# Interface mutations in a nanobody designed against an actinomycete response regulator

The target is a response regulator transcription factor from Actinomycetes, and the sequence used here may represent one domain of it. The binder, a nanobody (VHH), is modelled against a largely helical site on its surface.

Target sequence: MVLWYGLAEKVEAAGQAPSQARSPGPLTRREQQIAELVAQGFTNKKIAATLAISQRTVDAHVEHIMVKLGFTSRAQIAAWITENLTKPRT

Starting nanobody sequence: QVQLVESGGGLVQAGGSLRLSCAASGSISSNNIMGWYRQAPGKQRELVAAIFSEGSANYADSVKGRFTISRDNAKNTVYLQMNSLKPGDTAVYYCNLILLGLRGSGEYWGQGTQVTVSS

Backbone model:
């Protein structure tokens, strides 16, 4: 029996589609909250106060967010969040 | 433009309860944080509790187990249920709103409501 060889590969498009993200892993809920506060211009101290957690914990989360997103500065976090919110719908 | 209107403050005996309310009006993004801060005479303003629009709440250690923050998103209103009040809870309580995202972004404060806990 001769079958379409490439159908499954073309239909799948992404060889890791069943369980893999095509970009760095998603932020956790806490990481998302922190990233959004970074985008608001809050310092890590103010973020810690807003979330009632230690500044050391915020520092660690900001570092982890940068690693996950492939960034080297917190300004890139703010730009990424702002771009997603202001993305034109033209 | 956003306005915050606080209510529910007053005088109460130690061990008593009060419920504060704060209604936000104006252009309010769906993603926001509402909360309560307090300031006693001669002290810095401190967080009491904050709650995200999706319901995640955070509390200062000094009020955990005694205070409960909640919100009604349809009314853009935040509540603070204060139980087992102590004289050390005496302060002006301020409503706070943080709008997340560029639409309607910013931080807003109410005028404050006095809470006095007598011994």
């Amino acid at each position: 029996m001769v079958l379409w060889y490439g159908l499954a590969e073309k239909v799948e498009a992404a060889g890791q589609a069943p369980s893999q993200a095509r970009s760095p892993g998603p932020l956790t809920r806490r990481e998302q909250q922190i990233a959004e506060l970074v985008a608001q211009g809050f310092t890590n101290k103010k973020i810690a106060a807003t979330l009632a957690i230690s500044q050391r914990t915020v520092d660690a989360h900001v570092e982890h967010i940068m690693v996950k997103l492939g960034f080297t500065s917190r300004a890139q976090i703010a730009a990424w969040i702002t771009e997603n919110l202001t993305k034109p719908r033209t | 433009q956003v306005q915050l209107v606080e209510s529910g403050g007053g005088l109460v005996q130690a061990g008593g309860s009060l419920r504060l309310s704060c209604a936000a009006s104006g252009s309010i993004s769906s993603n926001n944080i509402m909360g309560w801060y307090r300031q006693a005479p001669g002290k810095q303003r401190e967080l009491v509790a904050a709650i995200f629009s999706e319901g995640s709440a955070n509390y200062a250690d000094s009020v955990k187990g005694r205070f409960t923050i909640s919100r009604d998103n349809a009314k853009n209103t935040v509540y603070l249920q204060m139980n087992s009040l102590k004289p050390g809870d005496t302060a002006v309580y301020y409503c706070n709103l943080i709008l997340l995202g560029l639409r309607g972004s910013g931080e807003y404060w109410g005028q404050g409501t006095q809470v006095t806990v007598s011994s």

Residues are numbered sequentially along each chain, not by an antibody convention. All structures and changes in binding are computed, and none has been measured.

On the target, the site combines the charged and polar residues Arg29, Arg30, Gln33, Glu36, Gln40 and Lys46 with the nonpolar Leu37, Phe42, Leu51 and Ala52, and extends to Thr82 and Thr86 near the C-terminus. Each mutant is made from the best design so far and compared with it.

## CDR2 at target Arg30 and Leu51

Predicted binding of the target deteriorates sharply after N58G. In the starting design, binder Asn58 forms a hydrogen bond with target Arg30 and rests against Leu51. Glycine has no side chain to do either, and the mutant cannot be placed reliably on the target.

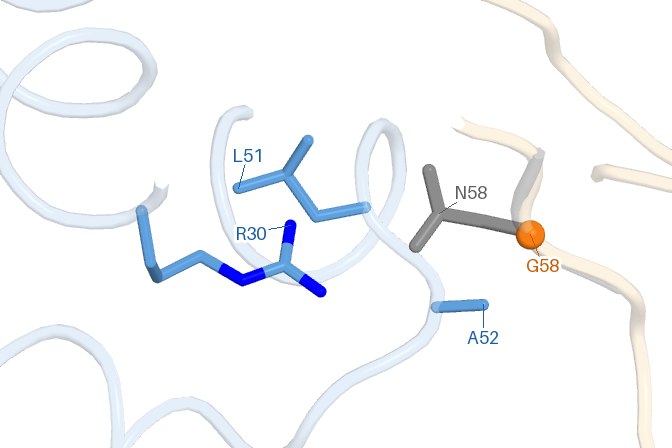
N58G laid onto the earlier design's pose, with the old side chain in gray, the new residue in orange and target Arg30, Leu51 and Ala52 in blue. Dashes in these pictures mark polar contacts in a single prediction; the discussion ignores those that don't recur across predictions.

For the N58M mutant, the predicted affinity declines. Methionine could in principle cover target Leu51, but it lacks the amide oxygen that can accept a hydrogen bond from Arg30. No dependable binding mode emerges, which suggests that nonpolar contact alone is insufficient here.

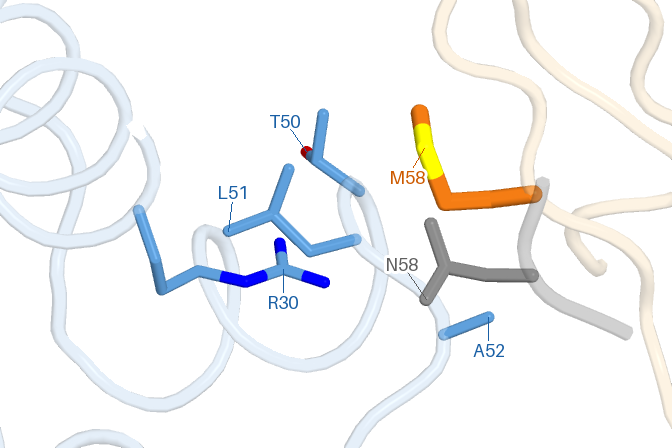
N58M beside target Arg30, Thr50, Leu51 and Ala52.

Introducing N58F into the binder decreases its predicted affinity. The aromatic ring is bulkier than asparagine and cannot reproduce its hydrogen bond to target Arg30. The placement of the binder is again uncertain, and the starting design is retained.

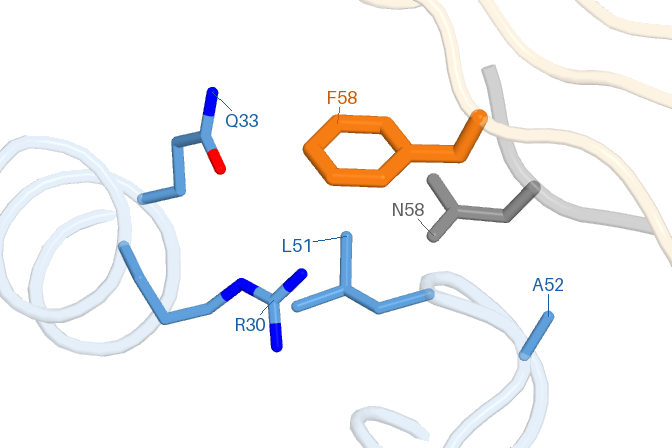
N58F beside target Arg30, Gln33, Leu51 and Ala52.

## CDR3 between target Gln40 and Thr86

Modelled binding deteriorates greatly after L100V. Binder Leu100 lies against target Gln40, whereas the valine mutant has no well-defined position on the target. Valine is also hydrophobic, but it is shorter and branches closer to the backbone, so shape appears to matter.

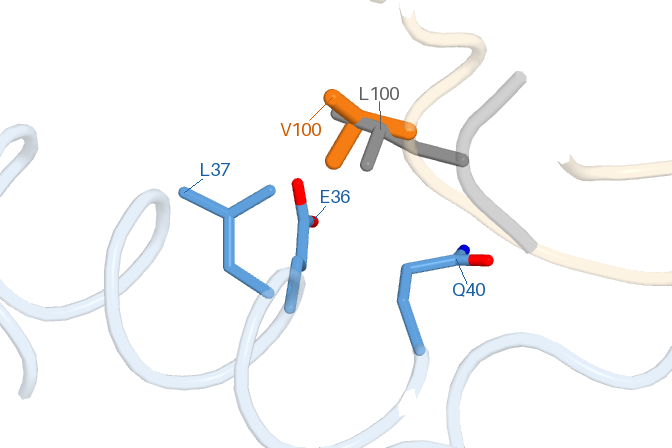
L100V with target Glu36, Leu37 and Gln40.

For the G106S mutant, the computed affinity declines. Binder Gly106 only grazes target Gln40, and serine makes no lasting contact. The binder shifts, so that its Ser105 gains a backbone hydrogen bond and close contact with target Gln40 while its Leu102 leaves target Thr82. Glycine may permit a loop conformation worth more than these new contacts.

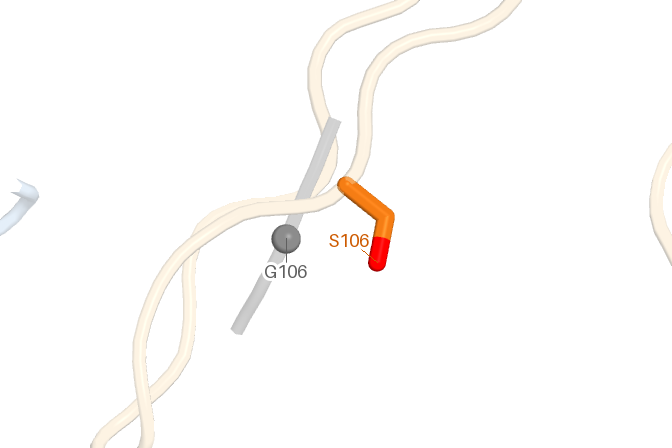
G106S, with no target residue close enough to be drawn.

Introducing R103W leaves the predicted affinity essentially unchanged. Neither arginine nor tryptophan at this binder position engages the target consistently, which probably explains why so large a chemical change matters so little. The mutation is not kept.

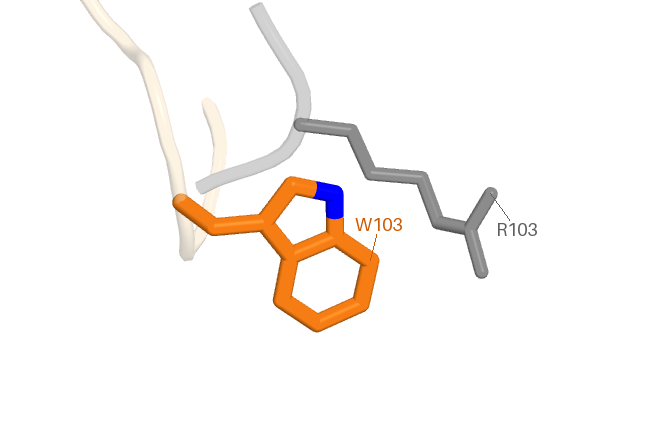
R103W, with the old binder laid onto the new pose and no target residue near enough to show.

Predicted binding improves after L102G. Binder Leu102 sits against target Thr82 and Thr86, and glycine gives up both contacts for a slight touch on Gln40. The contacts alone do not explain the gain, although removing leucine may let CDR3 settle more favorably. This mutant becomes the best design so far.

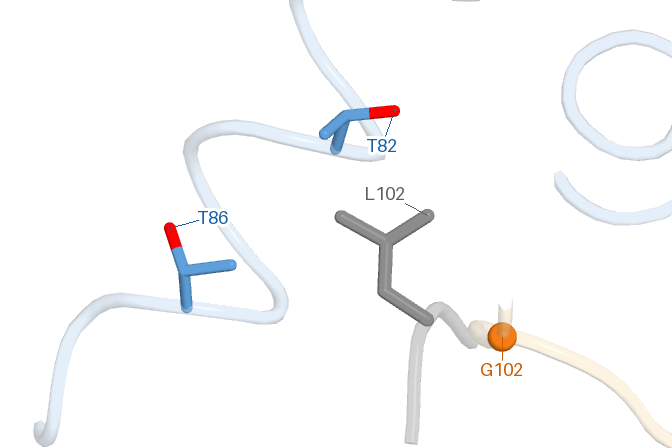
L102G with target Thr82 and Thr86.

## CDR2 and CDR3 along target Arg29 to Phe42

For the N58D mutant, the predicted affinity declines steeply. Binder Asn58 contacts target Arg30 and Leu51, and the similarly sized aspartate might be expected to form a salt bridge with that arginine. Instead, no reliable complex is obtained. Together with the glycine, methionine and phenylalanine results, this suggests a need for a compact side chain that is polar but neutral.

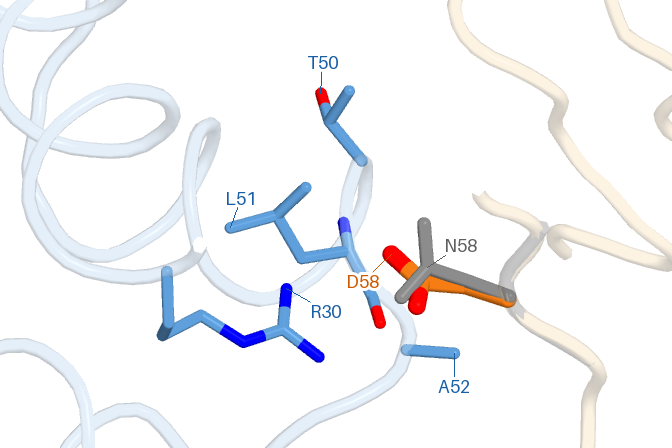
N58D laid onto the earlier design's pose, with target Arg30, Thr50, Leu51 and Ala52.

Introducing G102N leaves the computed affinity about the same. Where glycine merely brushes target Gln40, binder Asn102 forms a backbone hydrogen bond with it, but the hydrogen bond from binder Asn31 to target Glu36 is lost. The two changes may offset each other, and Gly102 stays.

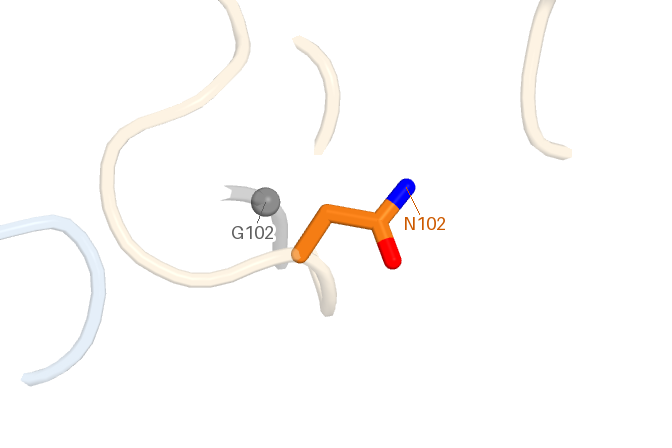
G102N, with no target residue within drawing range.

Modelled binding deteriorates markedly after L100F. In the best design so far, binder Leu100 lightly touches target Glu36, Leu37 and Gln40. With phenylalanine the binder finds no clear docking position, possibly because the broad, rigid ring does not fit against this part of the helix.

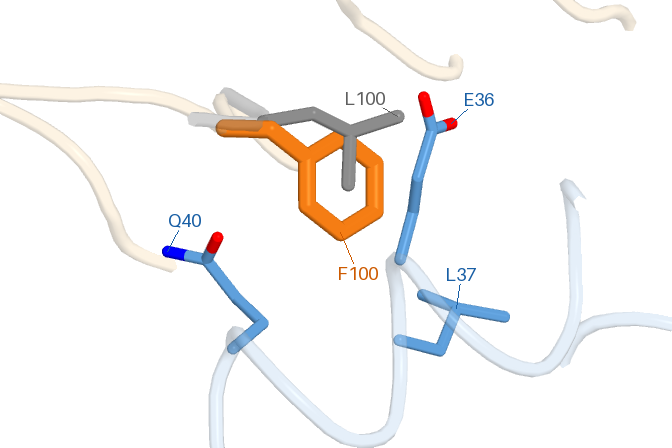
L100F laid onto the earlier design's pose, with target Glu36, Leu37 and Gln40.

For the S56Y mutant, the expected affinity falls sharply. Binder Ser56 in CDR2 forms a hydrogen bond with target Arg29. Tyrosine also has a hydroxyl, but carries it at the far end of a large ring, probably too far out to preserve that bond. The resulting complex is poorly defined.

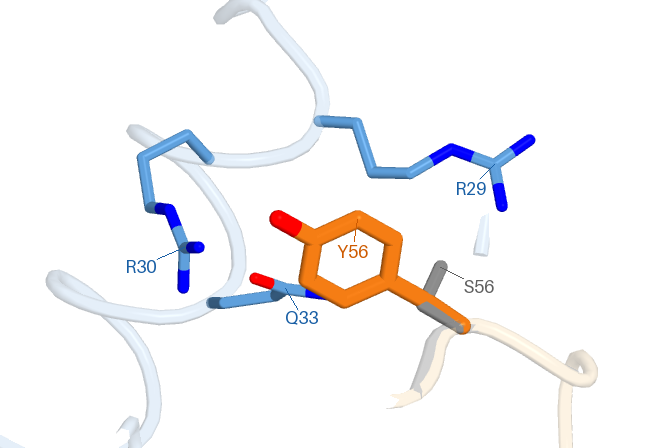
S56Y laid onto the earlier design's pose, with target Arg29, Arg30 and Gln33.

Introducing I98K greatly decreases the predicted affinity. Binder Ile98 in CDR3 makes a hydrophobic contact with target Phe42, while the lysine mutant has no trustworthy placement. A likely cause is the cost of removing water from a charged group to fit it against a nonpolar patch.

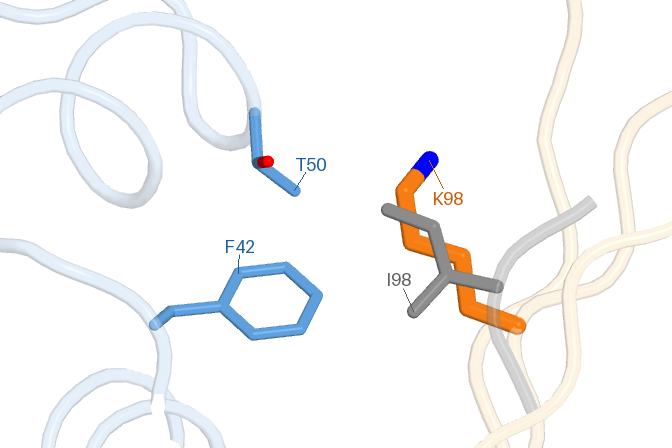
I98K with target Phe42 and Thr50.

## CDR1 and CDR3 near target Leu37, Gln40 and Thr50

Computed binding improves after I33L. Binder Ile33 in CDR1 makes marginal contact with target Leu37 and Thr50, and leucine keeps only the light touch on Thr50. No new contact accounts for the gain, although the altered branching may help neighboring binder side chains fit. I33L joins L102G in the best design so far.

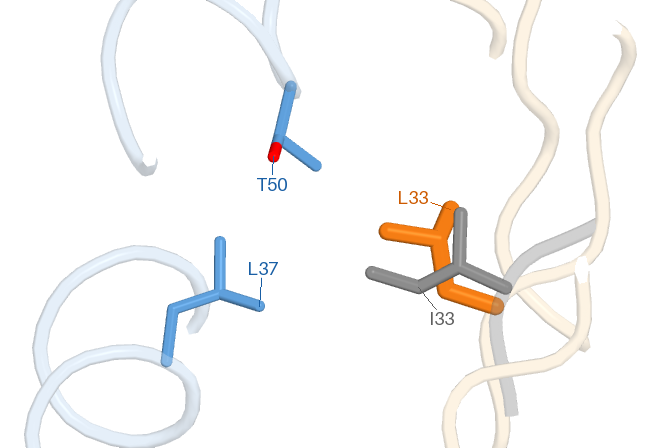
I33L with target Leu37 and Thr50.

For the L99R mutant, the predicted affinity holds steady. Binder residue 99 forms a hydrogen bond to target Gln40 through its backbone, whether it is leucine or arginine. The side chain therefore seems to contribute little, and Leu99 is retained.

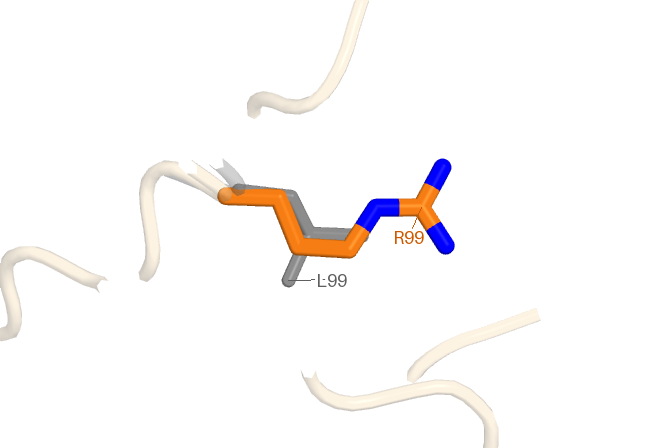
L99R, with no target residue close enough to appear.

## CDR2 and CDR3 across the site

Introducing E54W strongly decreases the modelled affinity. Binder Glu54 in CDR2 forms a salt bridge with target Arg29 and a hydrogen bond with Gln33. Tryptophan makes neither and lies against target Glu36 instead. Its larger surface apparently cannot compensate for the lost charge pairing and hydrogen bond.

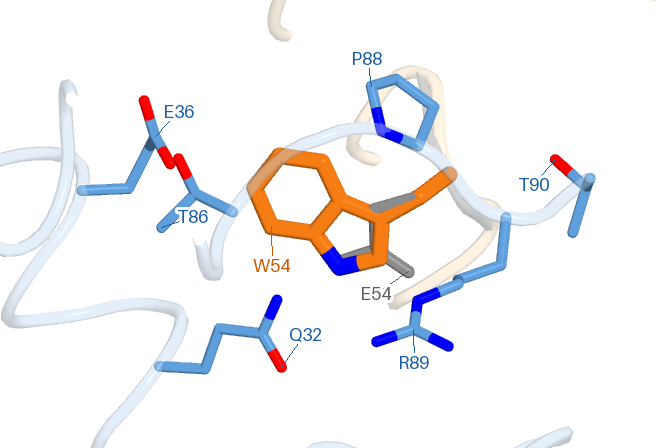
E54W, with the old binder laid onto the new pose and target Gln32, Glu36, Thr86, Pro88, Arg89 and Thr90 drawn.

Predicted binding deteriorates severely after L100P. The light contacts of binder Leu100 with target Glu36, Leu37 and Gln40 give way to an unresolved binding mode. Proline restricts the backbone and may distort CDR3. Since valine and phenylalanine also fare far worse, the position seems to depend on the particular shape of leucine.

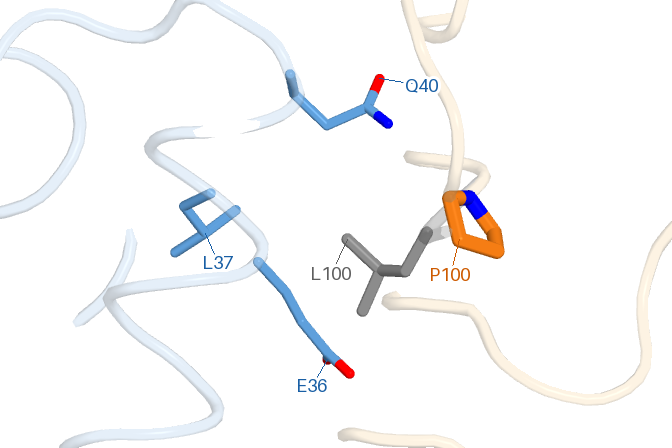
L100P laid onto the earlier design's pose, with target Glu36, Leu37 and Gln40.

For the R103L mutant, the computed affinity holds steady. In the best design so far, binder Arg103 leans on target Thr82, and leucine reaches both Thr82 and Thr86. The added contact brings no evident benefit, consistent with the earlier tolerance of tryptophan. Arg103 is kept.

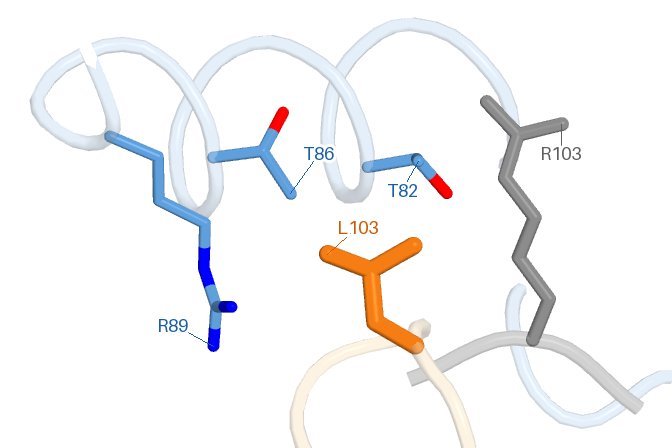
R103L with target Thr82, Thr86 and Arg89.

Introducing F52S decreases the predicted affinity by a large margin. The ring of binder Phe52 in CDR2 covers target Gln33 and Leu51. Serine is small and polar and would probably leave a gap over these residues, and the mutant adopts no convincing orientation on the target.

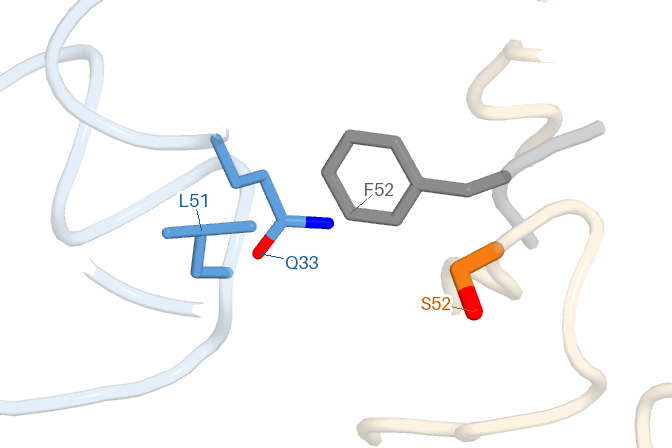
F52S with target Gln33 and Leu51.

Modelled binding remains comparable after G102H. Binder Gly102 now forms a backbone hydrogen bond with target Gln40, and histidine preserves it. Because asparagine and histidine both match glycine, the earlier gain probably reflects the removal of leucine more than a need for the smallest residue. Gly102 is retained.

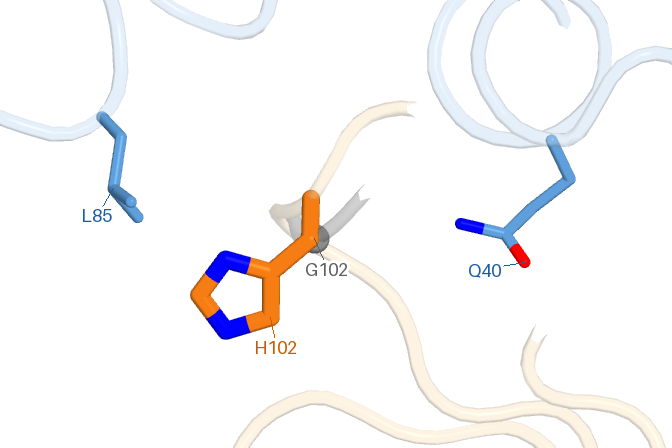
G102H with target Gln40 and Leu85.

## The whole interface

The best design overall is I33L/L102G. It is predicted to bind far better than the starting nanobody, although its interface is modelled with only moderate confidence.

Final nanobody sequence: QVQLVESGGGLVQAGGSLRLSCAASGSISSNNLMGWYRQAPGKQRELVAAIFSEGSANYADSVKGRFTISRDNAKNTVYLQMNSLKPGDTAVYYCNLILLGGRGSGEYWGQGTQVTVSS

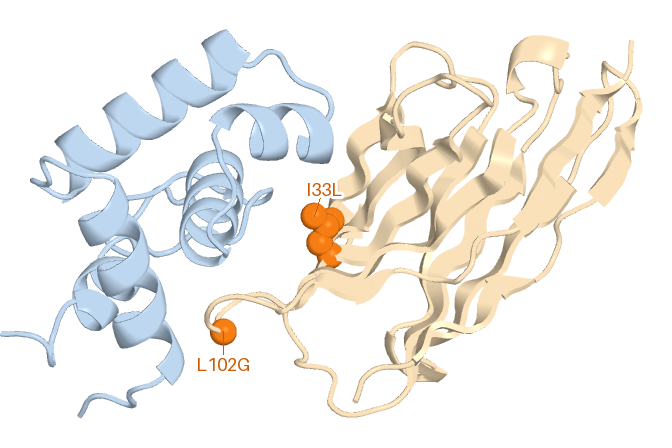
The final complex, with the target in pale blue, the binder in pale orange and the I33L/L102G positions as orange spheres.

The predictions favor a binder whose CDR2 closely complements the region around the target's Arg29 and Arg30. This means an acidic Glu54 and a small, hydroxyl-bearing Ser56 for target Arg29, a neutral amide at Asn58 for target Arg30, and an aromatic Phe52 over target Gln33 and Leu51. In CDR3, they favor a nonpolar Ile98 against target Leu37 and Phe42, leucine at position 100 despite its light contacts, and a backbone that reaches target Gln40 from positions 99 and 102. Binder Asn31, Leu47 and Glu107 contact target Glu36, Ala52 and Lys46, respectively, but no mutant tests their importance.

Leucine is preferred over isoleucine at binder position 33, and glycine over leucine at 102, where asparagine and histidine serve about as well. Glycine is also preferred over serine at 106. Positions 99 and 103 tolerate the replacements tried, and extra contact with target Thr82 and Thr86 offers no predicted advantage. The predictions argue against bulky aromatics at binder positions 54 and 56, a small polar residue at 52, a positive charge at 98, and even conservative replacements of Asn58 or Leu100.